The target was an acyl carrier protein from Actinomycetes.

Target sequence: MSNTDEAGDPRERLEELRGIIAEVLEIEPEELTDDSDFMEDHDADSLRAIEILARLDKRYHVEIPQSELPELTNLKAVYESLSRHAGWRD

Starting binder sequence: SSPEERRERAKRELRHFLRTLIDAKKDRRRLEEIERMEPTEESIEVLRQRIKLVSKLIEKAEELKDDPYLRYRLEQLKELLKLAKKVYKKFTQ

Modelled complex:
């Protein structure tokens, strides 16, 4: 099926992604801003970072390479990488 | 680019990766927390991927250990790998 199934609205995709990441980081979605740093602001470690990628693969069927992890420091960066790998148009 | 330029770029990239992603104290604490939890398919897979990642980082750091920072971090990576393997073995036996 197409990349624009039920999660076609970029705003809805971003909010869904916020929820997934917040759950992994064990924070409320409201605490995770677009630019807050997972490691510095939310006490993330490398295992939580790997867990985020595993959750994205399961939810969106997109395998983001672990080599990108140093650049995936906030919600906005993850969304951009996910969009690129999923082929979404925003 | 020359071999020397490629080697120096590799050092910069590995230093960046380690500074950004691997805080040895946080990772050790997290592994110790996970060790006390019930195994799940998800936690086993995260451990497996973590072991794979750290093993690759160790291989790269061994090749580049004339860099003092990478030589220092290499010892931290080896300790983290040992701990991750211990937890993984406990979870999968």
């Amino acid at each position: 099926m197409s990349n624009t199934d039920e999660a076609g609205d970029p705003r809805e995709r971003l909010e869904e992604l916020r929820g997934i990441i917040a759950e992994v980081l064990e924070i409320e979605p409201e605490e995770l801003t677009d630019d807050s740093d997972f490691m510095e602001d939310h006490d993330a470690d490398s295992l939580r970072a790997i867990e985020i990628l595993a959750r994205l693969d399961k939810r969106y069927h997109v395998e983001i390479p672990q080599s990108e992890l140093p650049e995936l420091t906030n919600l906005k960066a993850v969304y951009e990488s996910l969009s690129r790998h999923a082929g979404w148009r925003d | 680019s020359s071999p020397e330029e490629r080697r120096e770029r590799a050092k910069r990239e590995l230093r960046h990766f380690l500074r950004t992603l691997i805080d040895a104290k946080k990772d050790r604490r997290r592994l110790e927390e996970i060790e006390r939890m019930e195994p799940t398919e998800e936690s086993i897979e995260v451990l497996r991927q973590r072991i794979k990642l750290v093993s690759k980082l160790i291989e790269k750091a061994e090749e580049l250990k004339d860099d003092p920072y990478l030589r220092y971090r290499l010892e931290q990576l080896k300790e983290l790998l040992k701990l991750a393997k211990k937890v993984y073995k406990k979870f999968t036996q």

All structures and outcomes here were computed rather than measured, with each mutation's effect inferred from a predicted complex.

The first mutant changed K to L at binder position 26, which was predicted to diminish binding greatly. From the binder's second helix, K26 had formed a salt bridge with target D43 and hydrogen bonds to the backbone of target M39 and A44. Leucine can make neither kind of bond, which may be why the mutant could not be placed reliably on the target.

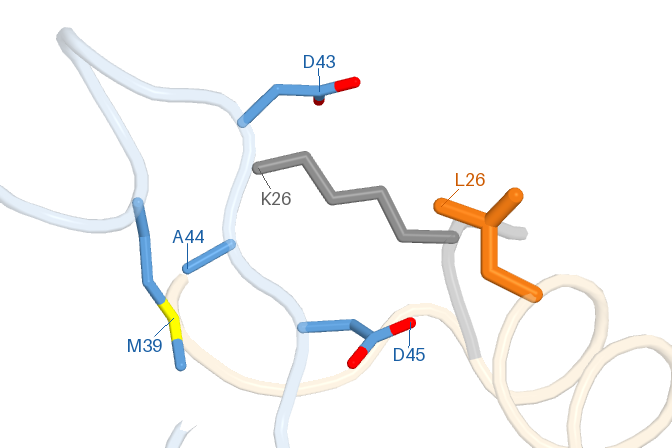
K to L at binder position 26, with the old side chain in gray, the new one in orange, and target M39, D43, A44 and D45 in blue. These views use one predicted model apiece and draw its polar contacts as dashes; the description keeps to bonds found in a majority of the models.

Changing I to P at position 22 of the starting design was also predicted to diminish binding sharply. This loop residue had only grazed target S46, yet the mutant had no dependable modelled position. Proline restricts the backbone and might have disturbed the loop, but the contacts did not explain the result.

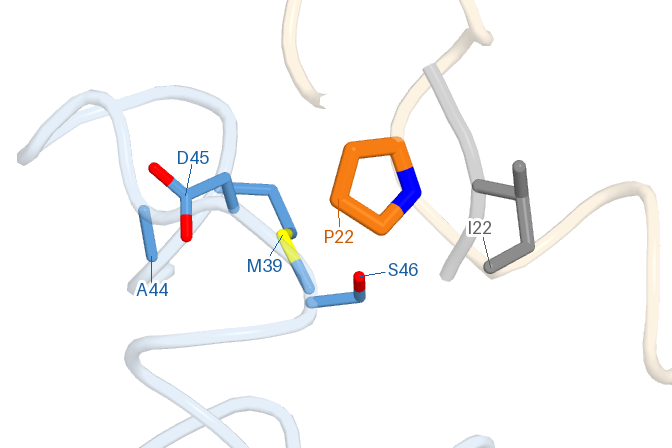
I to P at position 22, with target M39, A44, D45 and S46.

A mutation of L to I at position 21 was predicted to boost binding. In the binder's first helix, L21 had rested against target S46 and L69. Isoleucine kept these contacts and also reached target P70, although binder H16 lost its hydrogen bond to target E71. Branching closer to the backbone apparently suited this largely nonpolar patch. The mutant became the best design so far, and I21 was carried forward.

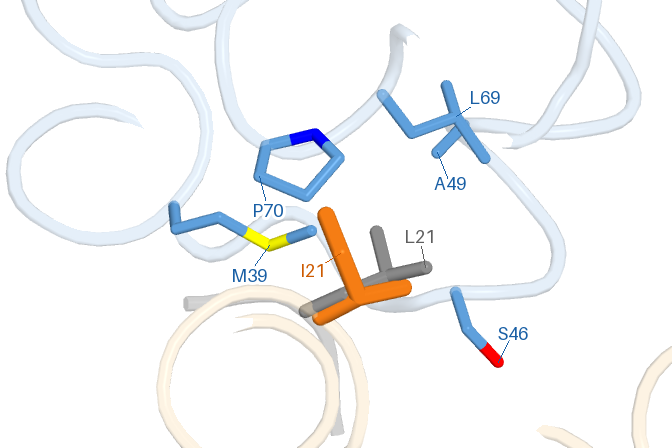
L to I at position 21, with target S46, L69 and P70.

With V to Q at position 46, predicted binding was greatly diminished relative to that design. V46, in the binder's third helix, had packed against target L47 and E51. Glutamine hydrogen-bonded to E51 but gave up L47. Elsewhere, binder L53 gained contact with target I50, while binder R50 lost it and binder R30 came away from target R48. The new hydrogen bond seemed a poor exchange for valine's nonpolar packing.

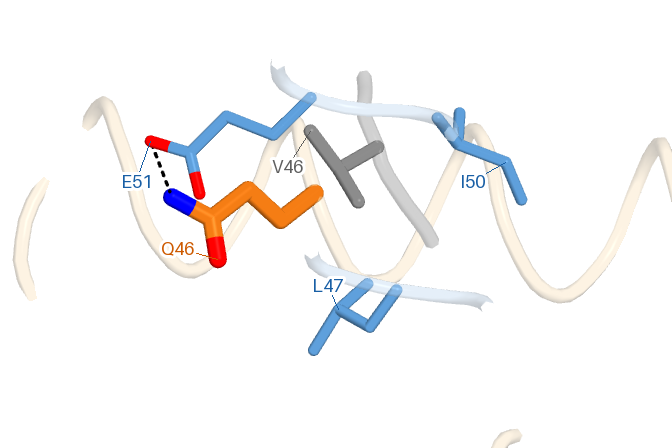
V to Q at position 46, with target L47, I50 and E51.

The mutation L to R at position 31 was predicted to diminish binding severely. L31, in the binder's second helix, had lain against target L47, and with arginine no convincing complex emerged. A long, charged side chain was probably a poor partner for the target's leucine.

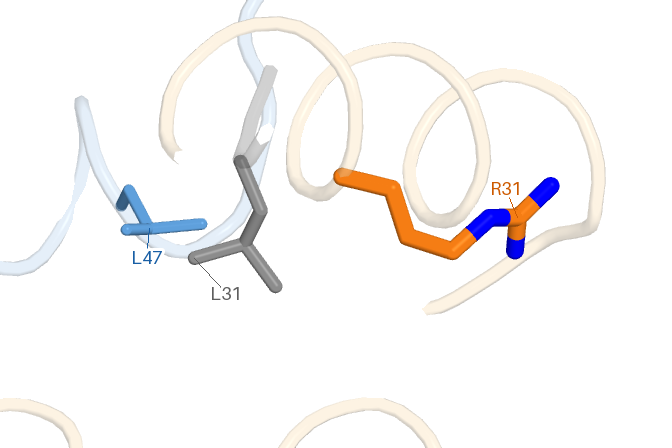
L to R at position 31, laid onto the earlier design's pose, with target L47.

Another mutant carried K to V at position 26, and its predicted binding fell far below that of the best design so far. Like leucine, valine left the binder without a reliable placement. Neither can replace lysine's bonds to target D43 and the nearby backbone, suggesting that this site needed a charged hydrogen-bond donor.

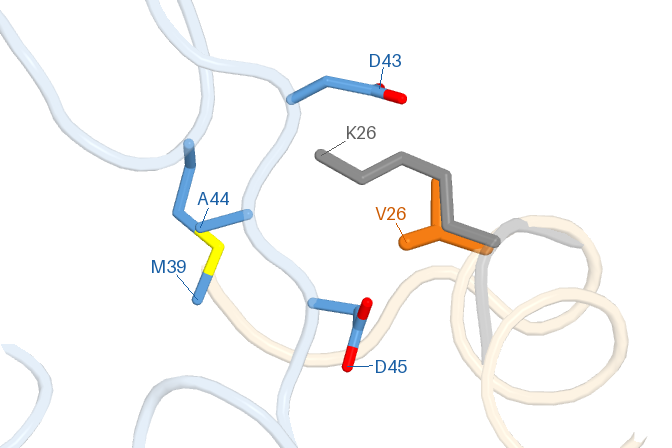
K to V at position 26, laid onto the earlier design's pose, with target M39, D43, A44 and D45.

Changing I to Y at position 34 was predicted to boost binding. In the binder's second helix, I34 had scarcely reached target L47, whereas the larger tyrosine packed against it. Binder R30 also gained a salt bridge with target D45. The aromatic ring probably helped by covering more of the target's leucine. Y34 joined I21 in the best design so far, on which subsequent mutants were built.

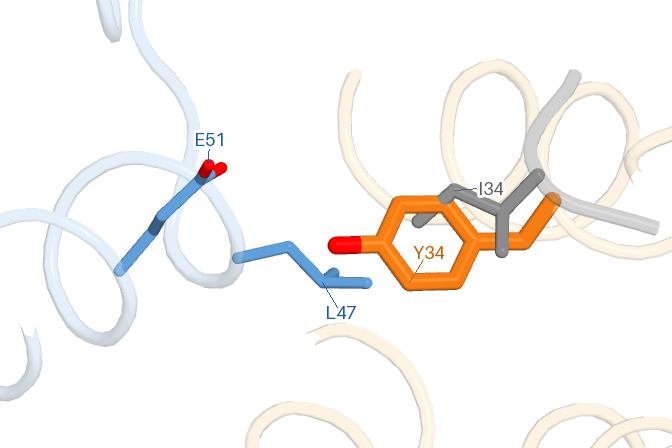
I to Y at position 34, with target L47 and E51.

A large drop in predicted binding followed from V to A at position 46, is one way a small group can matter.

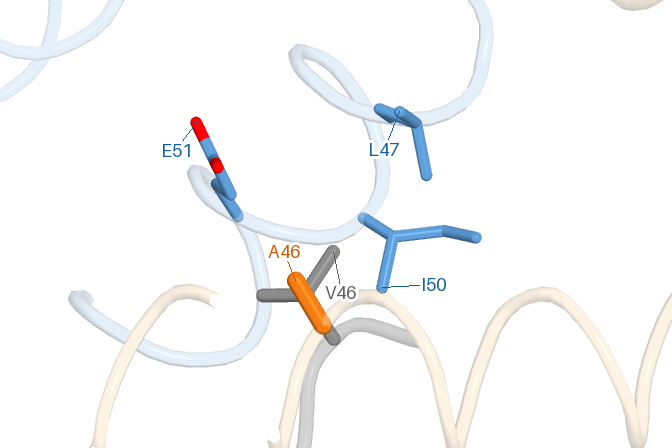
V to A at position 46, with target L47, I50 and E51.

Mutating R to S at position 30 was predicted to diminish binding greatly. From the binder's second helix, R30 had stretched along target D45, L47 and R48, forming a salt bridge with D45 despite the like charge of R48 nearby. Serine hydrogen-bonded to D45 and still touched L47, and binder K26 gained packing against D45. The salt bridge and the R48 contact were gone, however, so a short polar group appeared to be an inadequate substitute.

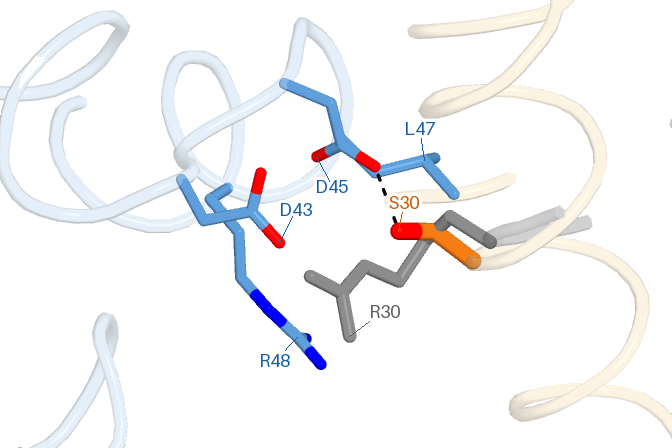
R to S at position 30, with target D45, L47 and R48.

The next mutant, R to L at position 30, showed a steep fall in predicted binding. Leucine could in principle have packed against target L47, but no trustworthy complex was obtained. Nonpolar bulk alone apparently could not stand in for arginine's reach and polar tip.

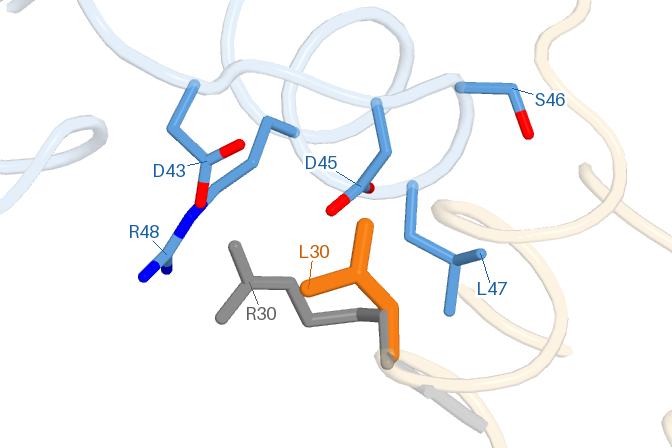
R to L at position 30, laid onto the earlier design's pose, with target D45, L47 and R48.

Reversing the charge, with R to D at position 30, was likewise predicted to diminish binding sharply. An acid might have been expected to pair with target R48, but it would also lie near target D43 and D45. The mutant's position on the target was uncertain, perhaps because of that repulsion and aspartate's short reach.

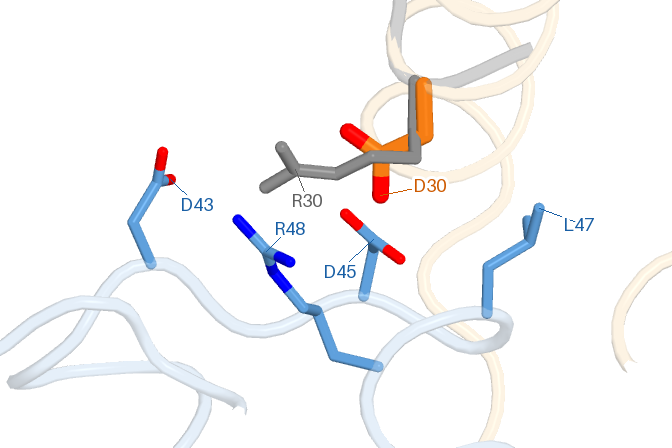
R to D at position 30, laid onto the earlier design's pose, with target D43, D45, L47 and R48.

For R to E at position 30, predicted binding was again greatly diminished. Glutamate reaches further than aspartate, yet it too gave no reliable complex. Taken together, the substitutions suggested that arginine's combination of length and positive charge suited this place beside the target's acidic loop.

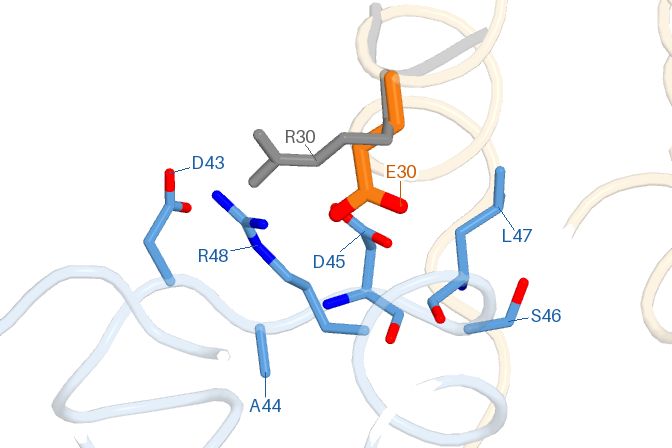
R to E at position 30, laid onto the earlier design's pose, with target D43, D45, L47 and R48.

The mutation L to H at position 53 was predicted to diminish binding by a wide margin. L53, in the binder's third helix, had only brushed target I50 and Q66. Histidine packed against Q66 and hydrogen-bonded to it, so these contacts did not account for the loss. An added hydrogen bond was no guarantee of a better prediction.

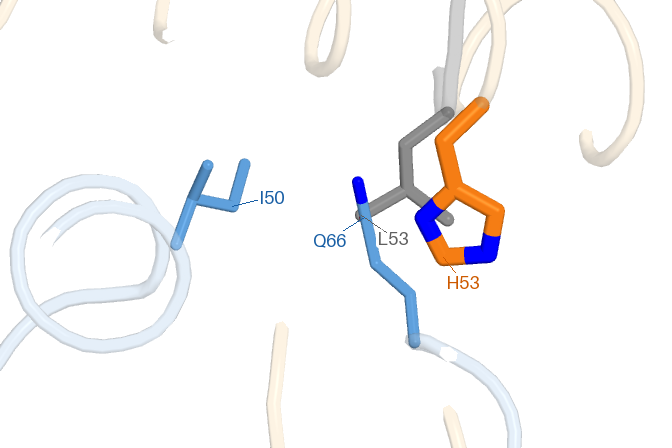
L to H at position 53, with target I50 and Q66.

Changing D to G at position 27 greatly diminished predicted binding. D27, in the binder's second helix, had hydrogen-bonded to both the side chain and the backbone of target S46, although it sat near the like-charged target D45. Glycine made only slight contact with D45. Binder I21 also lost target P70, and binder K26 lost its packing on target D43 and its bond to the backbone of target A44. The aspartate thus seemed to hold a wider part of the interface in place.

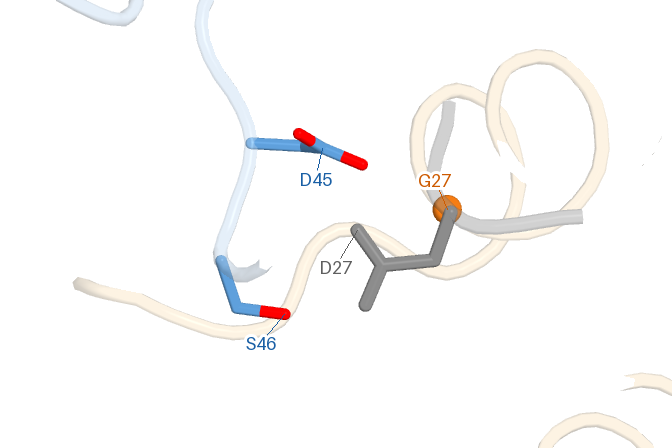
D to G at position 27, with target D45 and S46.

A mutant with D to R at position 27 was predicted to diminish binding severely as well. Arginine offered a charge opposite to target D45, but the binder could not be positioned with confidence. Neither glycine nor arginine can accept hydrogen bonds as a carboxylate does, so the bonds to target S46 probably mattered more than the nearby charge.

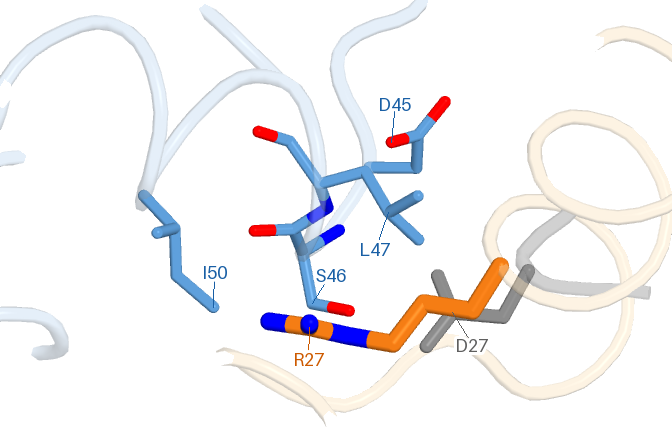
D to R at position 27, laid onto the earlier design's pose, with target D45, S46, L47 and I50.

Replacing I with E at position 22 brought a large decline in predicted binding. As with proline, no dependable complex resulted, and isoleucine's faint contact with target S46 did not explain why. Since such different replacements had the same effect, I22 may have supported the binder's own loop.

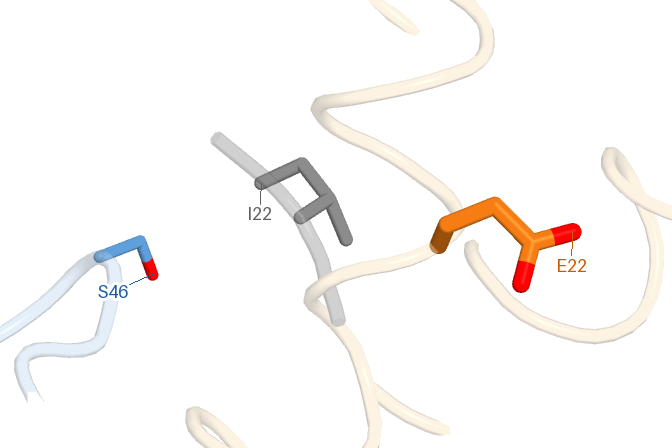
I to E at position 22, laid onto the earlier design's pose, with target S46.

The mutation Q to Y at position 49 was predicted to diminish binding greatly. In the binder's third helix, Q49 had packed against target I50 and hydrogen-bonded to target Q66. Tyrosine kept only the packing. Further away, binder I21, K26 and R30 lost their packing against target S46, D43 and R48, respectively, which suggested that the bulky ring had shifted the binder.

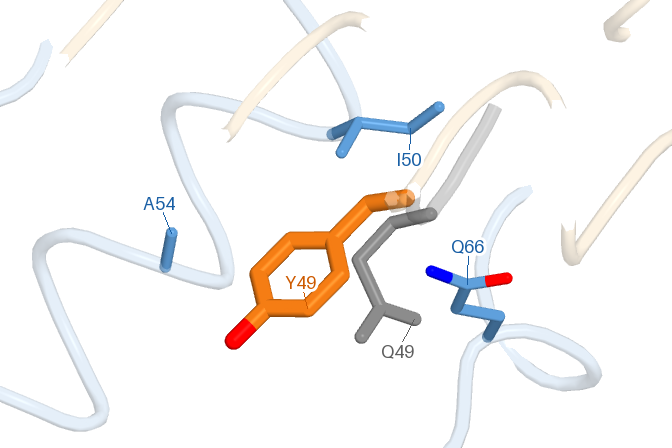
Q to Y at position 49, with target I50, A54 and Q66.

Changing R to Y at position 50 was predicted to boost binding. R50, in the binder's third helix, had packed against target L47 and I50 and hydrogen-bonded to target S46. Tyrosine kept the packing without the hydrogen bond. Binder D27 gained contact with L47, while binder I21 lost S46 and binder R30 lost its salt bridge with target D45. An uncharged ring may have suited the nonpolar surface well enough to outweigh these losses, and the mutation was kept.

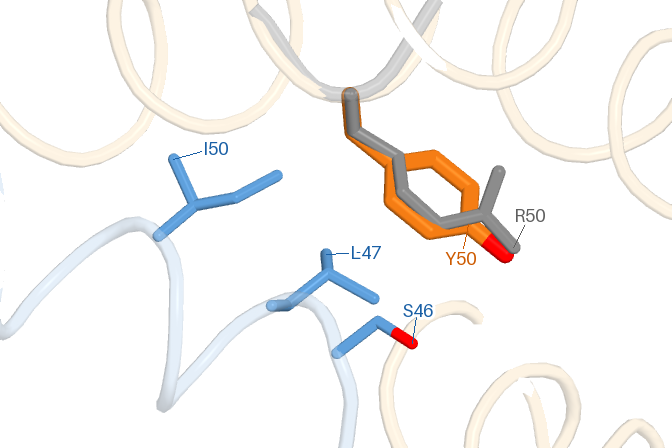
R to Y at position 50, with target S46, L47 and I50.

This mutant was the best design overall. It combined L to I at position 21, I to Y at position 34 and R to Y at position 50. Its complex was modelled with confidence, and it was predicted to bind far better than the starting design.

Final binder sequence: SSPEERRERAKRELRHFLRTIIDAKKDRRRLEEYERMEPTEESIEVLRQYIKLVSKLIEKAEELKDDPYLRYRLEQLKELLKLAKKVYKKFTQ

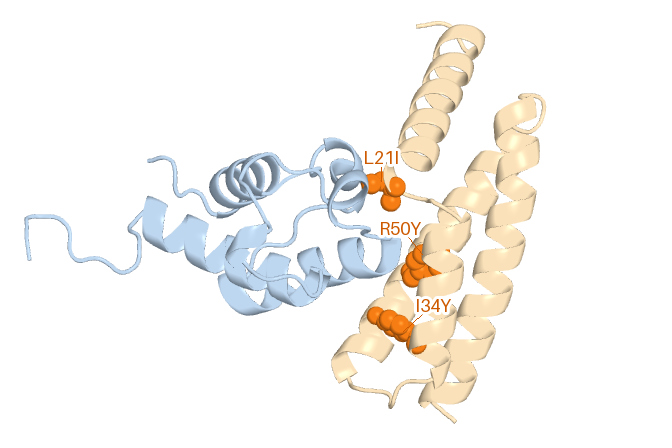
The whole final complex, with the target in pale blue, the binder in pale orange and the side chains that differ from the start as orange spheres.

The predictions favored close nonpolar packing around target L47 and I50, supplied by leucine at binder position 31, valine at 46 and tyrosines at 34 and 50. The valine probably offered the fitting size and character, since both polar glutamine and small alanine lost contact with L47. Binder Q49 also lay against target I50, although its hydrogen bond to Q66 was absent from the final model. A further patch, target L69 and P70, favored isoleucine at binder position 21, with binder F17 and T20 also covering P70.

Along target D43 to S46, the predictions favored specific polar partners: lysine at binder position 26 for D43 and the adjacent backbone, aspartate at 27 for S46, and arginine at 30 lying along D45, L47 and R48. That arginine's salt bridge came and went, so its long reach probably counted too. In the final model, binder R29 also paired with target D43, and binder E42 with target R55, though neither position was varied.

The predictions argued against nonpolar residues at binder position 26, a positive charge at 31, a bulky ring at 49, and removing D27 or R30 merely to relieve a like charge. They also favored leaving binder I22 and L53 in place, however slight their contact with the target.